The target was a KTSC domain-containing protein.

Target sequence: MIKHLHIIFFLFLAACNSGGSNPENADRISCGHIPENFSSYHEAISVIEKSDFKYSDDVNTTRSSWIRGARFYSCSGNEGYFIIETDNGIYIHKNMPVHVWNAFKTADSFGRFYNAYIKNNYQLLLN

Starting antibody Fv, with its heavy and light chains each numbered sequentially: VH: QVQLVESGPGLVQPSQSLSITCTVSGFSLDDLNLHWVRQSPGKGLEWLGVIIDEDVTDYNAAFISRLSITKDNSKSQVFFKMNSLQPNDTAVYYCDRFRRKDDPTRYWGQGTLVTVSA VL: DVLMTQSPLSLPVSLGDQASISCRSSQTLDYEILMEYIEWYLQKPGQSPKLLIYKGSKRYYGVPDRFSGSGSGTDFTLKISRVEAEDLGVYYCFQIWFGTNTFGGGTKLEIK

Predicted structure:
């Protein structure tokens, strides 16, 4: 199920400098145009959270005392970005396999699973 | 009622290790989100690290090489250990139960002064 | 490394004044994300710090509505609409981000 599909803006031909009220000013990015590289983690999270992915998923984190949310975004359906929000920060990983995401969703402890299998893997390297 | 009490050595010699115990009551260590913060003269507050109910730890990068946070659920205690102390590590050290994700709760210990002799 | 640069270092006021304390993050980032991880604390002499504001703008339990938090870009502000004697002390901002959890240097709110 694809979810972030609804905010739109746009760009430009000779007229756009004057009236740019237009939906064409959308800052949304689709699969195929997502940047390969980022200069900071904050940039990466901002871009990824605003992008239209073919596959997106999240997990209910009610049973965790400190995890605020966890989300998975993929263009291929085989690997993708993993974003975990906690009381102690927000973290992004790249090229995480979908089977790791599926195992994370069903783990007895999200925190222990993250620490054991995700934290030191699937690193998003900055330029 | 939630309480946190730090117990530390007071005085430490240079190059020695610091051990502080935070004794907690009024909540389960299974619902733990406990931070360590210090306040040094003239420098203000510094966040040092956290331990969470799943034995997950996270440390300030400046301290990660010499800092360890652990717990003992049966004693309701969290342990702070920092190696290789120097005089600029003189500070009041706090344990602090940080808030939960949905409704922040906040309980500080009273702090314990640690002095590293010159 | 994330730095939180807090200003002013000292803010002398008369009771009843408005007060404004600023904190600037060295991160050049999306404001919407940063705001979720900004906190403000007050420390009175001989006391532990007390949480005032979390998620950039939400008041903690028992914090009077004369306190408000806001921000734009990389700049975050704590405002006190009418300073009372109980508001005096040292204010700290705090940013939680990617293992670089950092307090600002502090702002002493004091009587002129």

All structures and binding outcomes described here were computed, not measured.

## Round 1: light 33

The light I33->L variant was predicted to associate with the target about as readily as the starting design, which remained the running best. The starting design could not be placed reliably on the target, so there were no old contacts to compare. The new leucine, in CDR-L1, found no lasting partner.

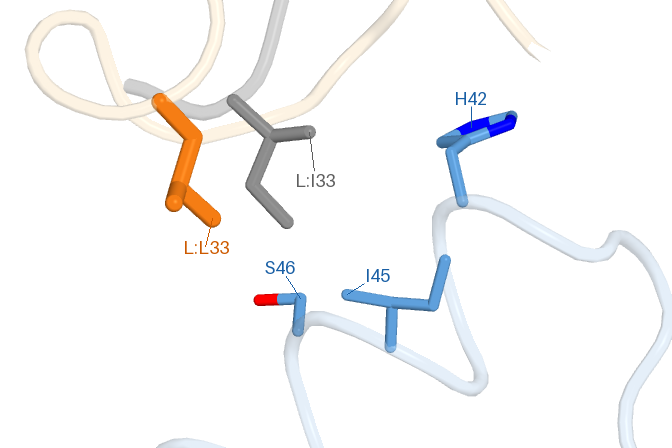
Light I33->L, with the old side chain in gray, the new one in orange, and target H42, I45 and S46 in blue. Dashes in these pictures mark polar contacts in a single prediction; only those that persist from model to model count as bonds in the text.

## Round 2: light 34

The light L34->Q variant was predicted to keep roughly the affinity of the running best and was not adopted. The replacement made this CDR-L1 position polar, but the glutamine formed no consistent contact with the target.

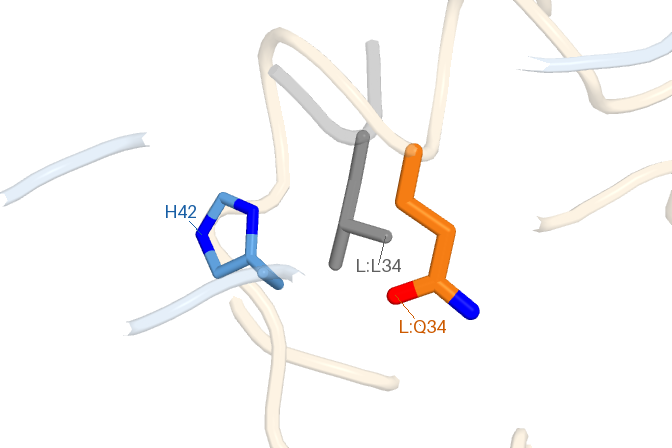
Light L34->Q, shown with target H42.

## Round 3: heavy 53

With heavy D53->L, the complex was expected to be less stable, so the aspartate stayed. Leucine removed a charge and a hydrogen-bond acceptor from CDR-H2. Neither design had a dependable pose, so contacts could not explain the loss.

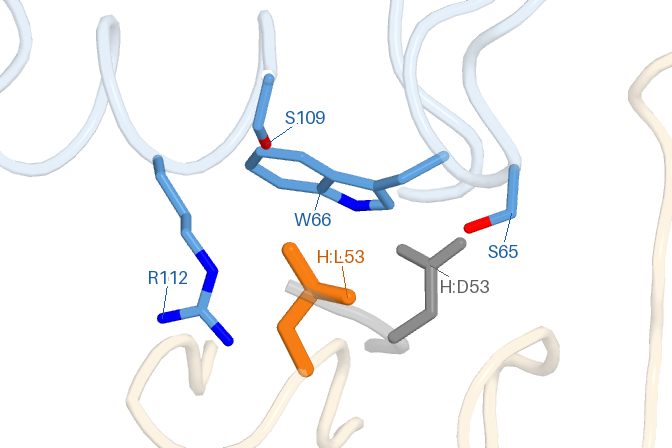
Heavy D53->L, shown with target S65, W66, S109 and R112.

## Round 4: heavy 100

The heavy R100->Q variant was predicted to associate less readily than the running best and was dropped. Arginine's charge or reach may have mattered in CDR-H3, but the binding geometry was uncertain both before and after.

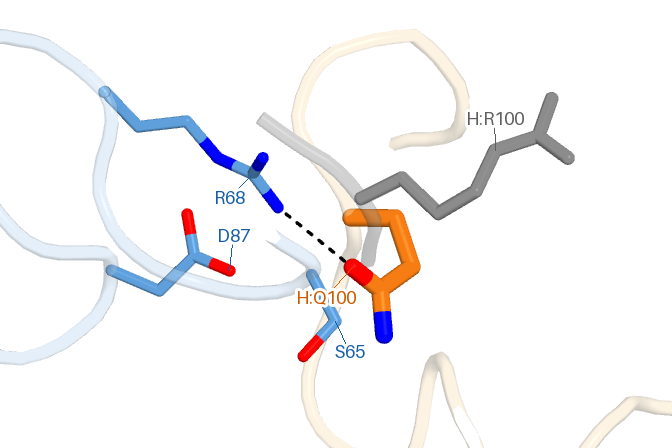
Heavy R100->Q, shown with target S65, R68 and D87.

## Round 5: light 97

The light W97->Q variant was predicted to gain affinity and became the running best. Unlike its parent, it had a well-defined pose, in which this CDR-L3 glutamine hydrogen-bonded to target H42 and rested against target I90. A smaller, flexible, polar side chain plausibly fitted between the histidine and isoleucine better than a bulky indole.

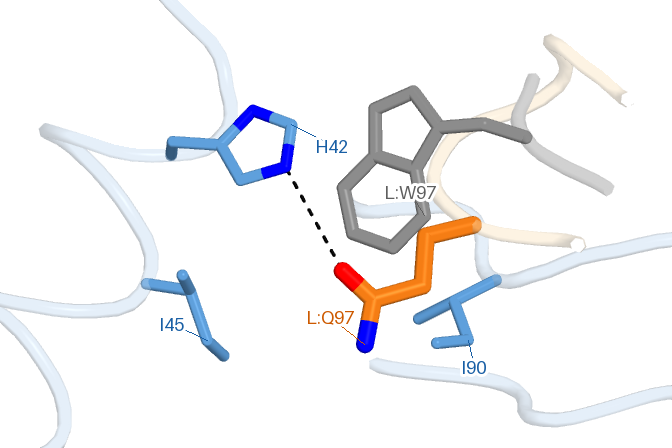
Light W97->Q, shown with target H42, I45 and I90.

## Round 6: light 28

With light T28->I, the modelled complex was about as stable as before, and the threonine was kept. It had grazed target H42 from CDR-L1, whereas isoleucine held no regular contact. Elsewhere, heavy D53 gained a hydrogen bond to target S65, with no evident net benefit.

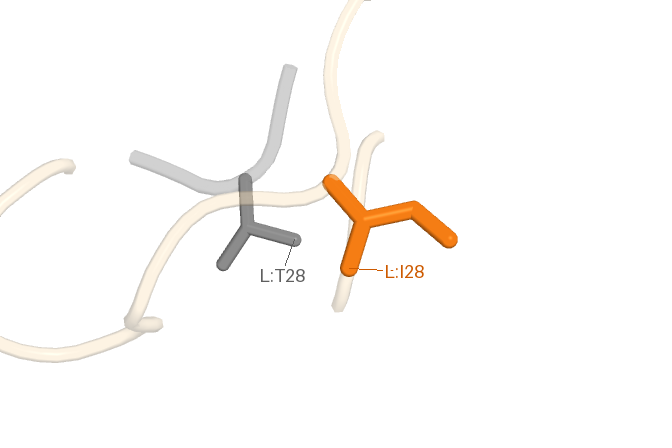
Light T28->I, with the old binder laid onto the new pose and no target residue near enough to draw.

## Round 7: heavy 99 and light 34

The heavy R99->F + light L34->I variant was predicted to associate far less readily than the running best and was discarded. Heavy R99, in CDR-H3, had only brushed target S65 and D87, while light L34 had lain against target I45, E85 and I90. The variant had no reliable pose. Either an aromatic ring beside polar residues or altered branching at light 34 could have been responsible.

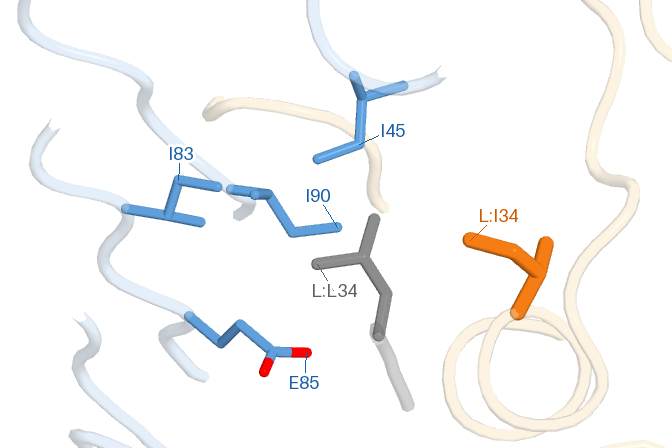
Light L34->I, with the variant laid onto the earlier design's pose beside target I45, I83, E85 and I90.

## Round 8: heavy 99

The heavy R99->L variant was predicted to lose affinity, so the arginine stayed. This replacement alone left the pose uncertain, which arginine's faint contacts with target S65 and D87 hardly explained. Taken with the phenylalanine variant, it suggested that hydrophobic side chains were poorly suited to this polar neighbourhood.

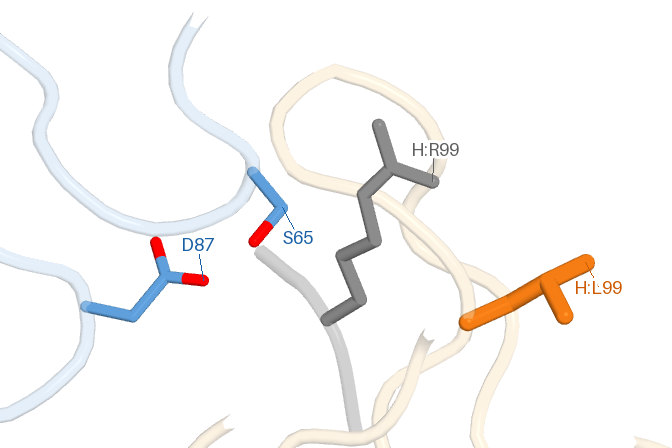
Heavy R99->L, with the variant laid onto the earlier design's pose beside target S65 and D87.

## Round 9: heavy 50 and 99

Once the binder acquired heavy V50->I + heavy R99->L, the complex was expected to be far less stable, and neither replacement was kept. Heavy V50, in CDR-H2, had sat against target N88, and the variant settled into no clear pose. The loss exceeded that from heavy R99->L alone, suggesting that isoleucine added a penalty in this background, perhaps by crowding target N88.

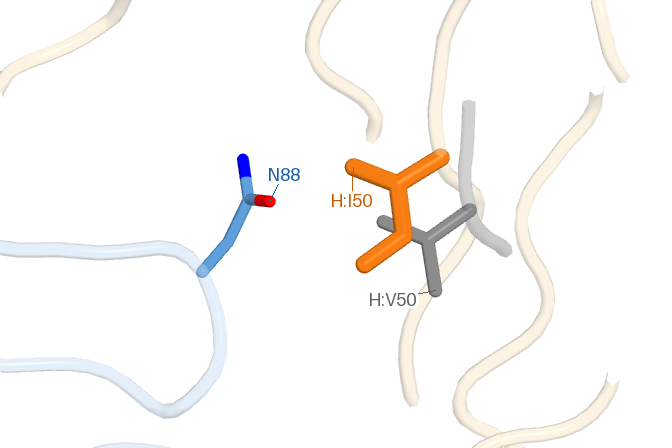
Heavy V50->I, shown with target N88.

## Round 10: heavy 52 and light 96

The heavy I52->F + light I96->R variant was predicted to associate more readily and became the running best. In CDR-H2, isoleucine had contacted only target W66, whereas phenylalanine spanned target W66, D87 and N88. In CDR-L3, light 96 exchanged glancing contacts with target D87, G89 and I90 for packing against target N88. Both larger side chains may have covered this target loop better, but their contributions were not separated.

The pose also shifted. Heavy N33 moved its hydrogen bond from target D87 to S65, heavy D53 bonded to the same serine, and heavy framework residue W47 met target N88. Heavy R100 no longer pressed against target R68, possibly easing repulsion between their positive charges.

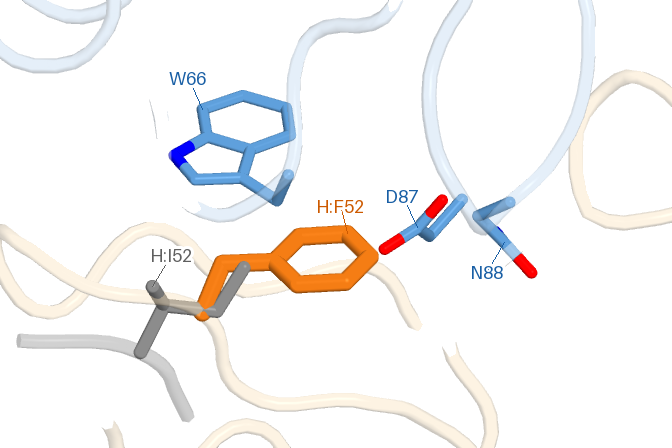
Heavy I52->F, shown with target W66, D87 and N88.

## Round 11: light 98

The light F98->Y variant was predicted to lose a great deal of affinity and was set aside. The CDR-L3 phenylalanine had occupied a hydrophobic patch formed by target Y41, I45, I90 and Y91. Tyrosine touched target H42 instead of Y91, and the binder moved, losing the bond from heavy N33 to target S65 and the packing of heavy V50 and F52 against target N88 and D87, respectively. The added hydroxyl may have been hard to accommodate, since burying one requires both room and a polar partner.

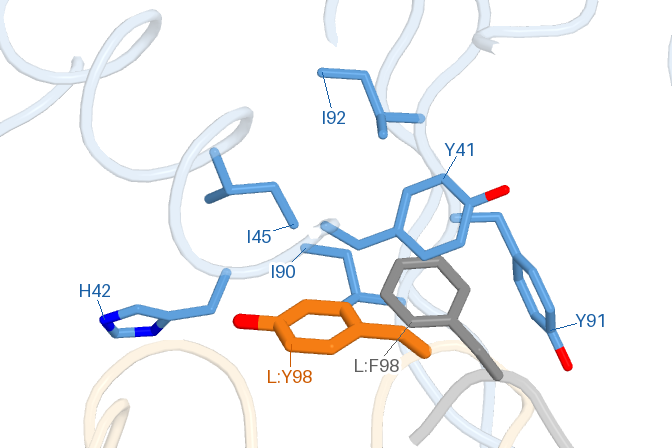
Light F98->Y, shown with target Y41, H42, I45, I90, Y91 and I92.

## Round 12: light 34

With light L34->G, the computed complex was about as stable as before, leaving the running best unchanged. The leucine no longer had a steady partner by this stage, and glycine only skimmed target E85 and I90.

In a shifted pose, heavy N33 bonded to target D87 instead of S65, light Y31 met target I45, and light Y37 bonded to the backbone of target T86. Heavy F52 lost target D87, while heavy R99 moved clear of the like charge on target R68. These changes apparently balanced out.

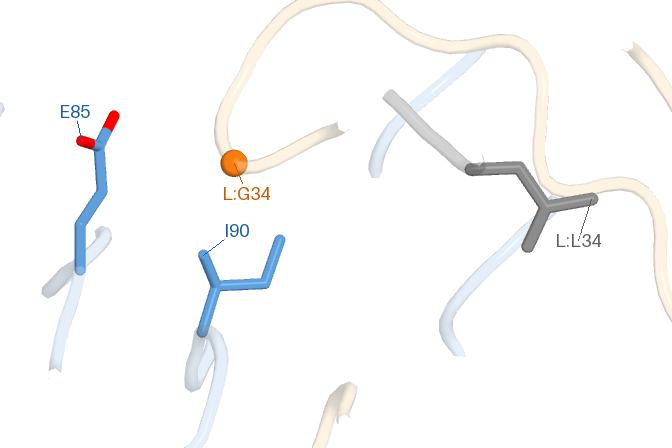
Light L34->G, with the old binder laid onto the new pose beside target E85 and I90.

## Round 13: light 99

The light G99->P variant was predicted to associate more readily and became the running best. Glycine had scarcely reached target N88 and Y91, whereas the proline ring packed against both. Nearby, light Q97 gained a backbone-to-backbone hydrogen bond with target I90. Proline restricts the backbone and may have held CDR-L3 in a suitable shape. The gain came despite lost packing between heavy R100 and target D87, light L29 and target E43, and light I33 and target I45.

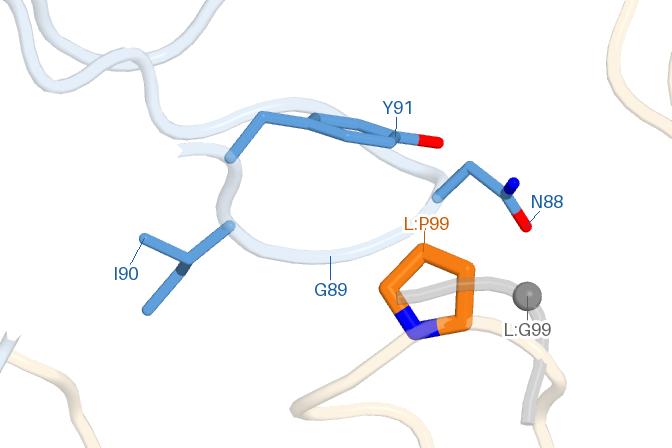
Light G99->P, with the old binder laid onto the new pose beside target N88, G89, I90 and Y91.

## Round 14: light 32 and 34

The light E32->K + light L34->G variant was predicted to gain affinity and took over as the running best. Neither CDR-L1 position held a persistent target contact before or after, and light Q27 lost its packing against target H42, so contacts did not explain the gain. Light L34->G had been neutral in round 12, hinting at a role for the charge reversal, but that was in a different background and the lysine was never tried alone.

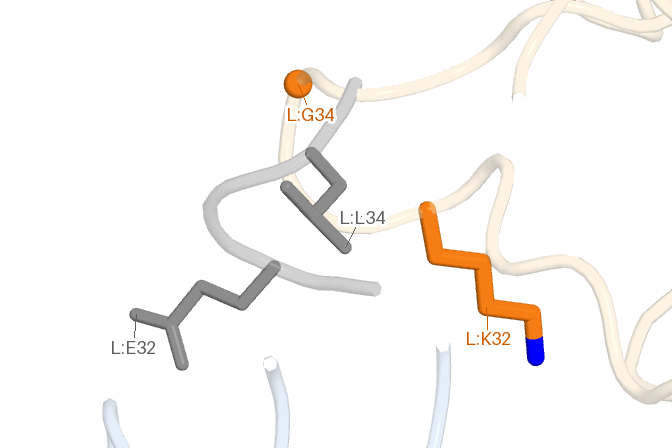
Light E32->K + light L34->G, with the old binder laid onto the new pose and no target residue near enough to draw.

## Round 15: heavy 53 and light 35

With heavy D53->G + light M35->K, the complex was expected to be much less stable, and the running best stood. Heavy D53 had hydrogen-bonded to target S65, while glycine instead made a backbone bond to target W66. Light 35, in CDR-L1, had no steady contact as either residue.

The binder shifted, separating heavy D31 and N33 from target S65 and heavy F52 from target D87. New contacts from heavy N33, heavy D58 and light Q27 to target D87, Y91 and H42, respectively, did not compensate. Disruption around target S65 was a plausible cause, although an indirect effect of the lysine could not be excluded.

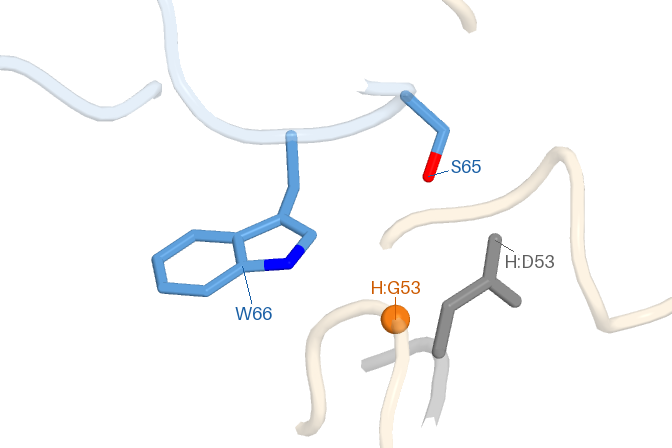
Heavy D53->G, shown with target S65 and W66.

## Round 16: heavy 33 and 53

The heavy N33->S + heavy D53->G variant was predicted to associate far less readily than the running best and was not kept. Heavy N33, in CDR-H1, had hydrogen-bonded to both the backbone and side chain of target S65, but the shorter serine bonded to target D87. Glycine gave up the aspartate's bond to target S65 and only grazed that residue and W66. Heavy D31 and F52 again lost their packing against target S65 and D87. This also pointed to the polar network around target S65, without isolating either replacement.

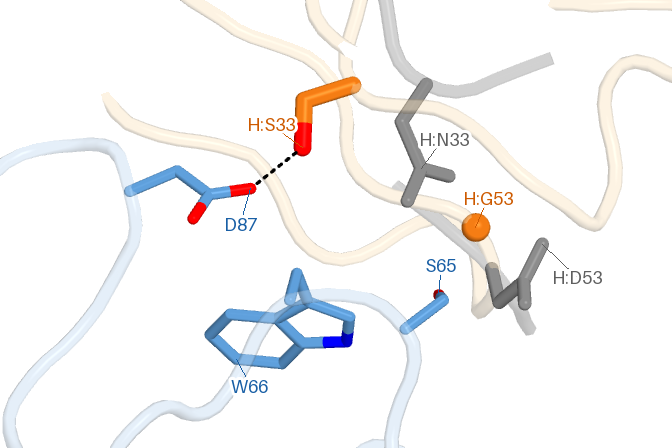
Heavy N33->S + heavy D53->G, shown with target S65, W66 and D87.

## The overall best

The best design came from round 14 and was predicted to bind far better than the start, with a confidently modelled interface. It carried heavy I52->F + light E32->K + light L34->G + light I96->R + light W97->Q + light G99->P.

Final sequence: VH: QVQLVESGPGLVQPSQSLSITCTVSGFSLDDLNLHWVRQSPGKGLEWLGVIFDEDVTDYNAAFISRLSITKDNSKSQVFFKMNSLQPNDTAVYYCDRFRRKDDPTRYWGQGTLVTVSA VL: DVLMTQSPLSLPVSLGDQASISCRSSQTLDYKIGMEYIEWYLQKPGQSPKLLIYKGSKRYYGVPDRFSGSGSGTDFTLKISRVEAEDLGVYYCFQRQFPTNTFGGGTKLEIK

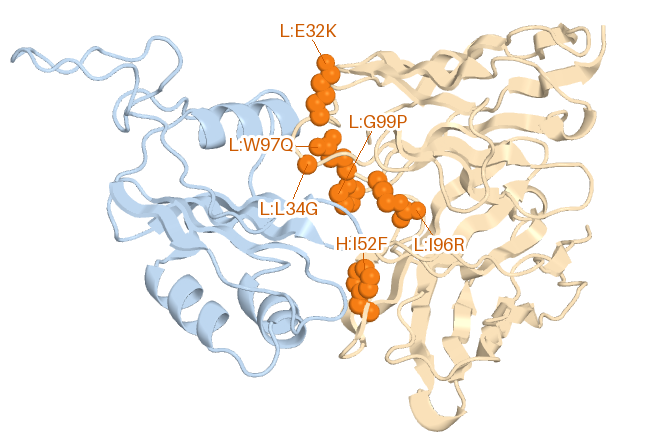
The whole final complex, with the target in pale blue, the binder in pale orange, and side chains that differ from the start as orange spheres.

## What this target wanted

The predictions favored a binder that gripped target D87 through Y91 with both chains. In the light chain, that meant glutamine at 97, whose backbone paired with target I90, phenylalanine at 98 against target Y41, H42, I45 and I90, and proline at 99 against target G89 and Y91. In the heavy chain, it meant a compact valine at 50 against target N88 and an aromatic ring at 52 across target W66, D87 and N88, though that ring's benefit was seen only together with light R96.

Polar side chains were favored around this core. Heavy N33 and D53 hydrogen-bonded to target S65, and heavy D58 and light N101 to target N88. Target E85 formed a salt bridge with heavy R100 and a hydrogen bond with light Y37.

The predictions argued against tryptophan at light 97, a hydroxyl on the light 98 ring, and giving up heavy D53 or R100. They also disfavored hydrophobic replacements for heavy R99, even though that arginine lay near the like charge of target R68. Light 28, 33 and 34 tolerated the single replacements tried, but none of those alone improved predicted binding.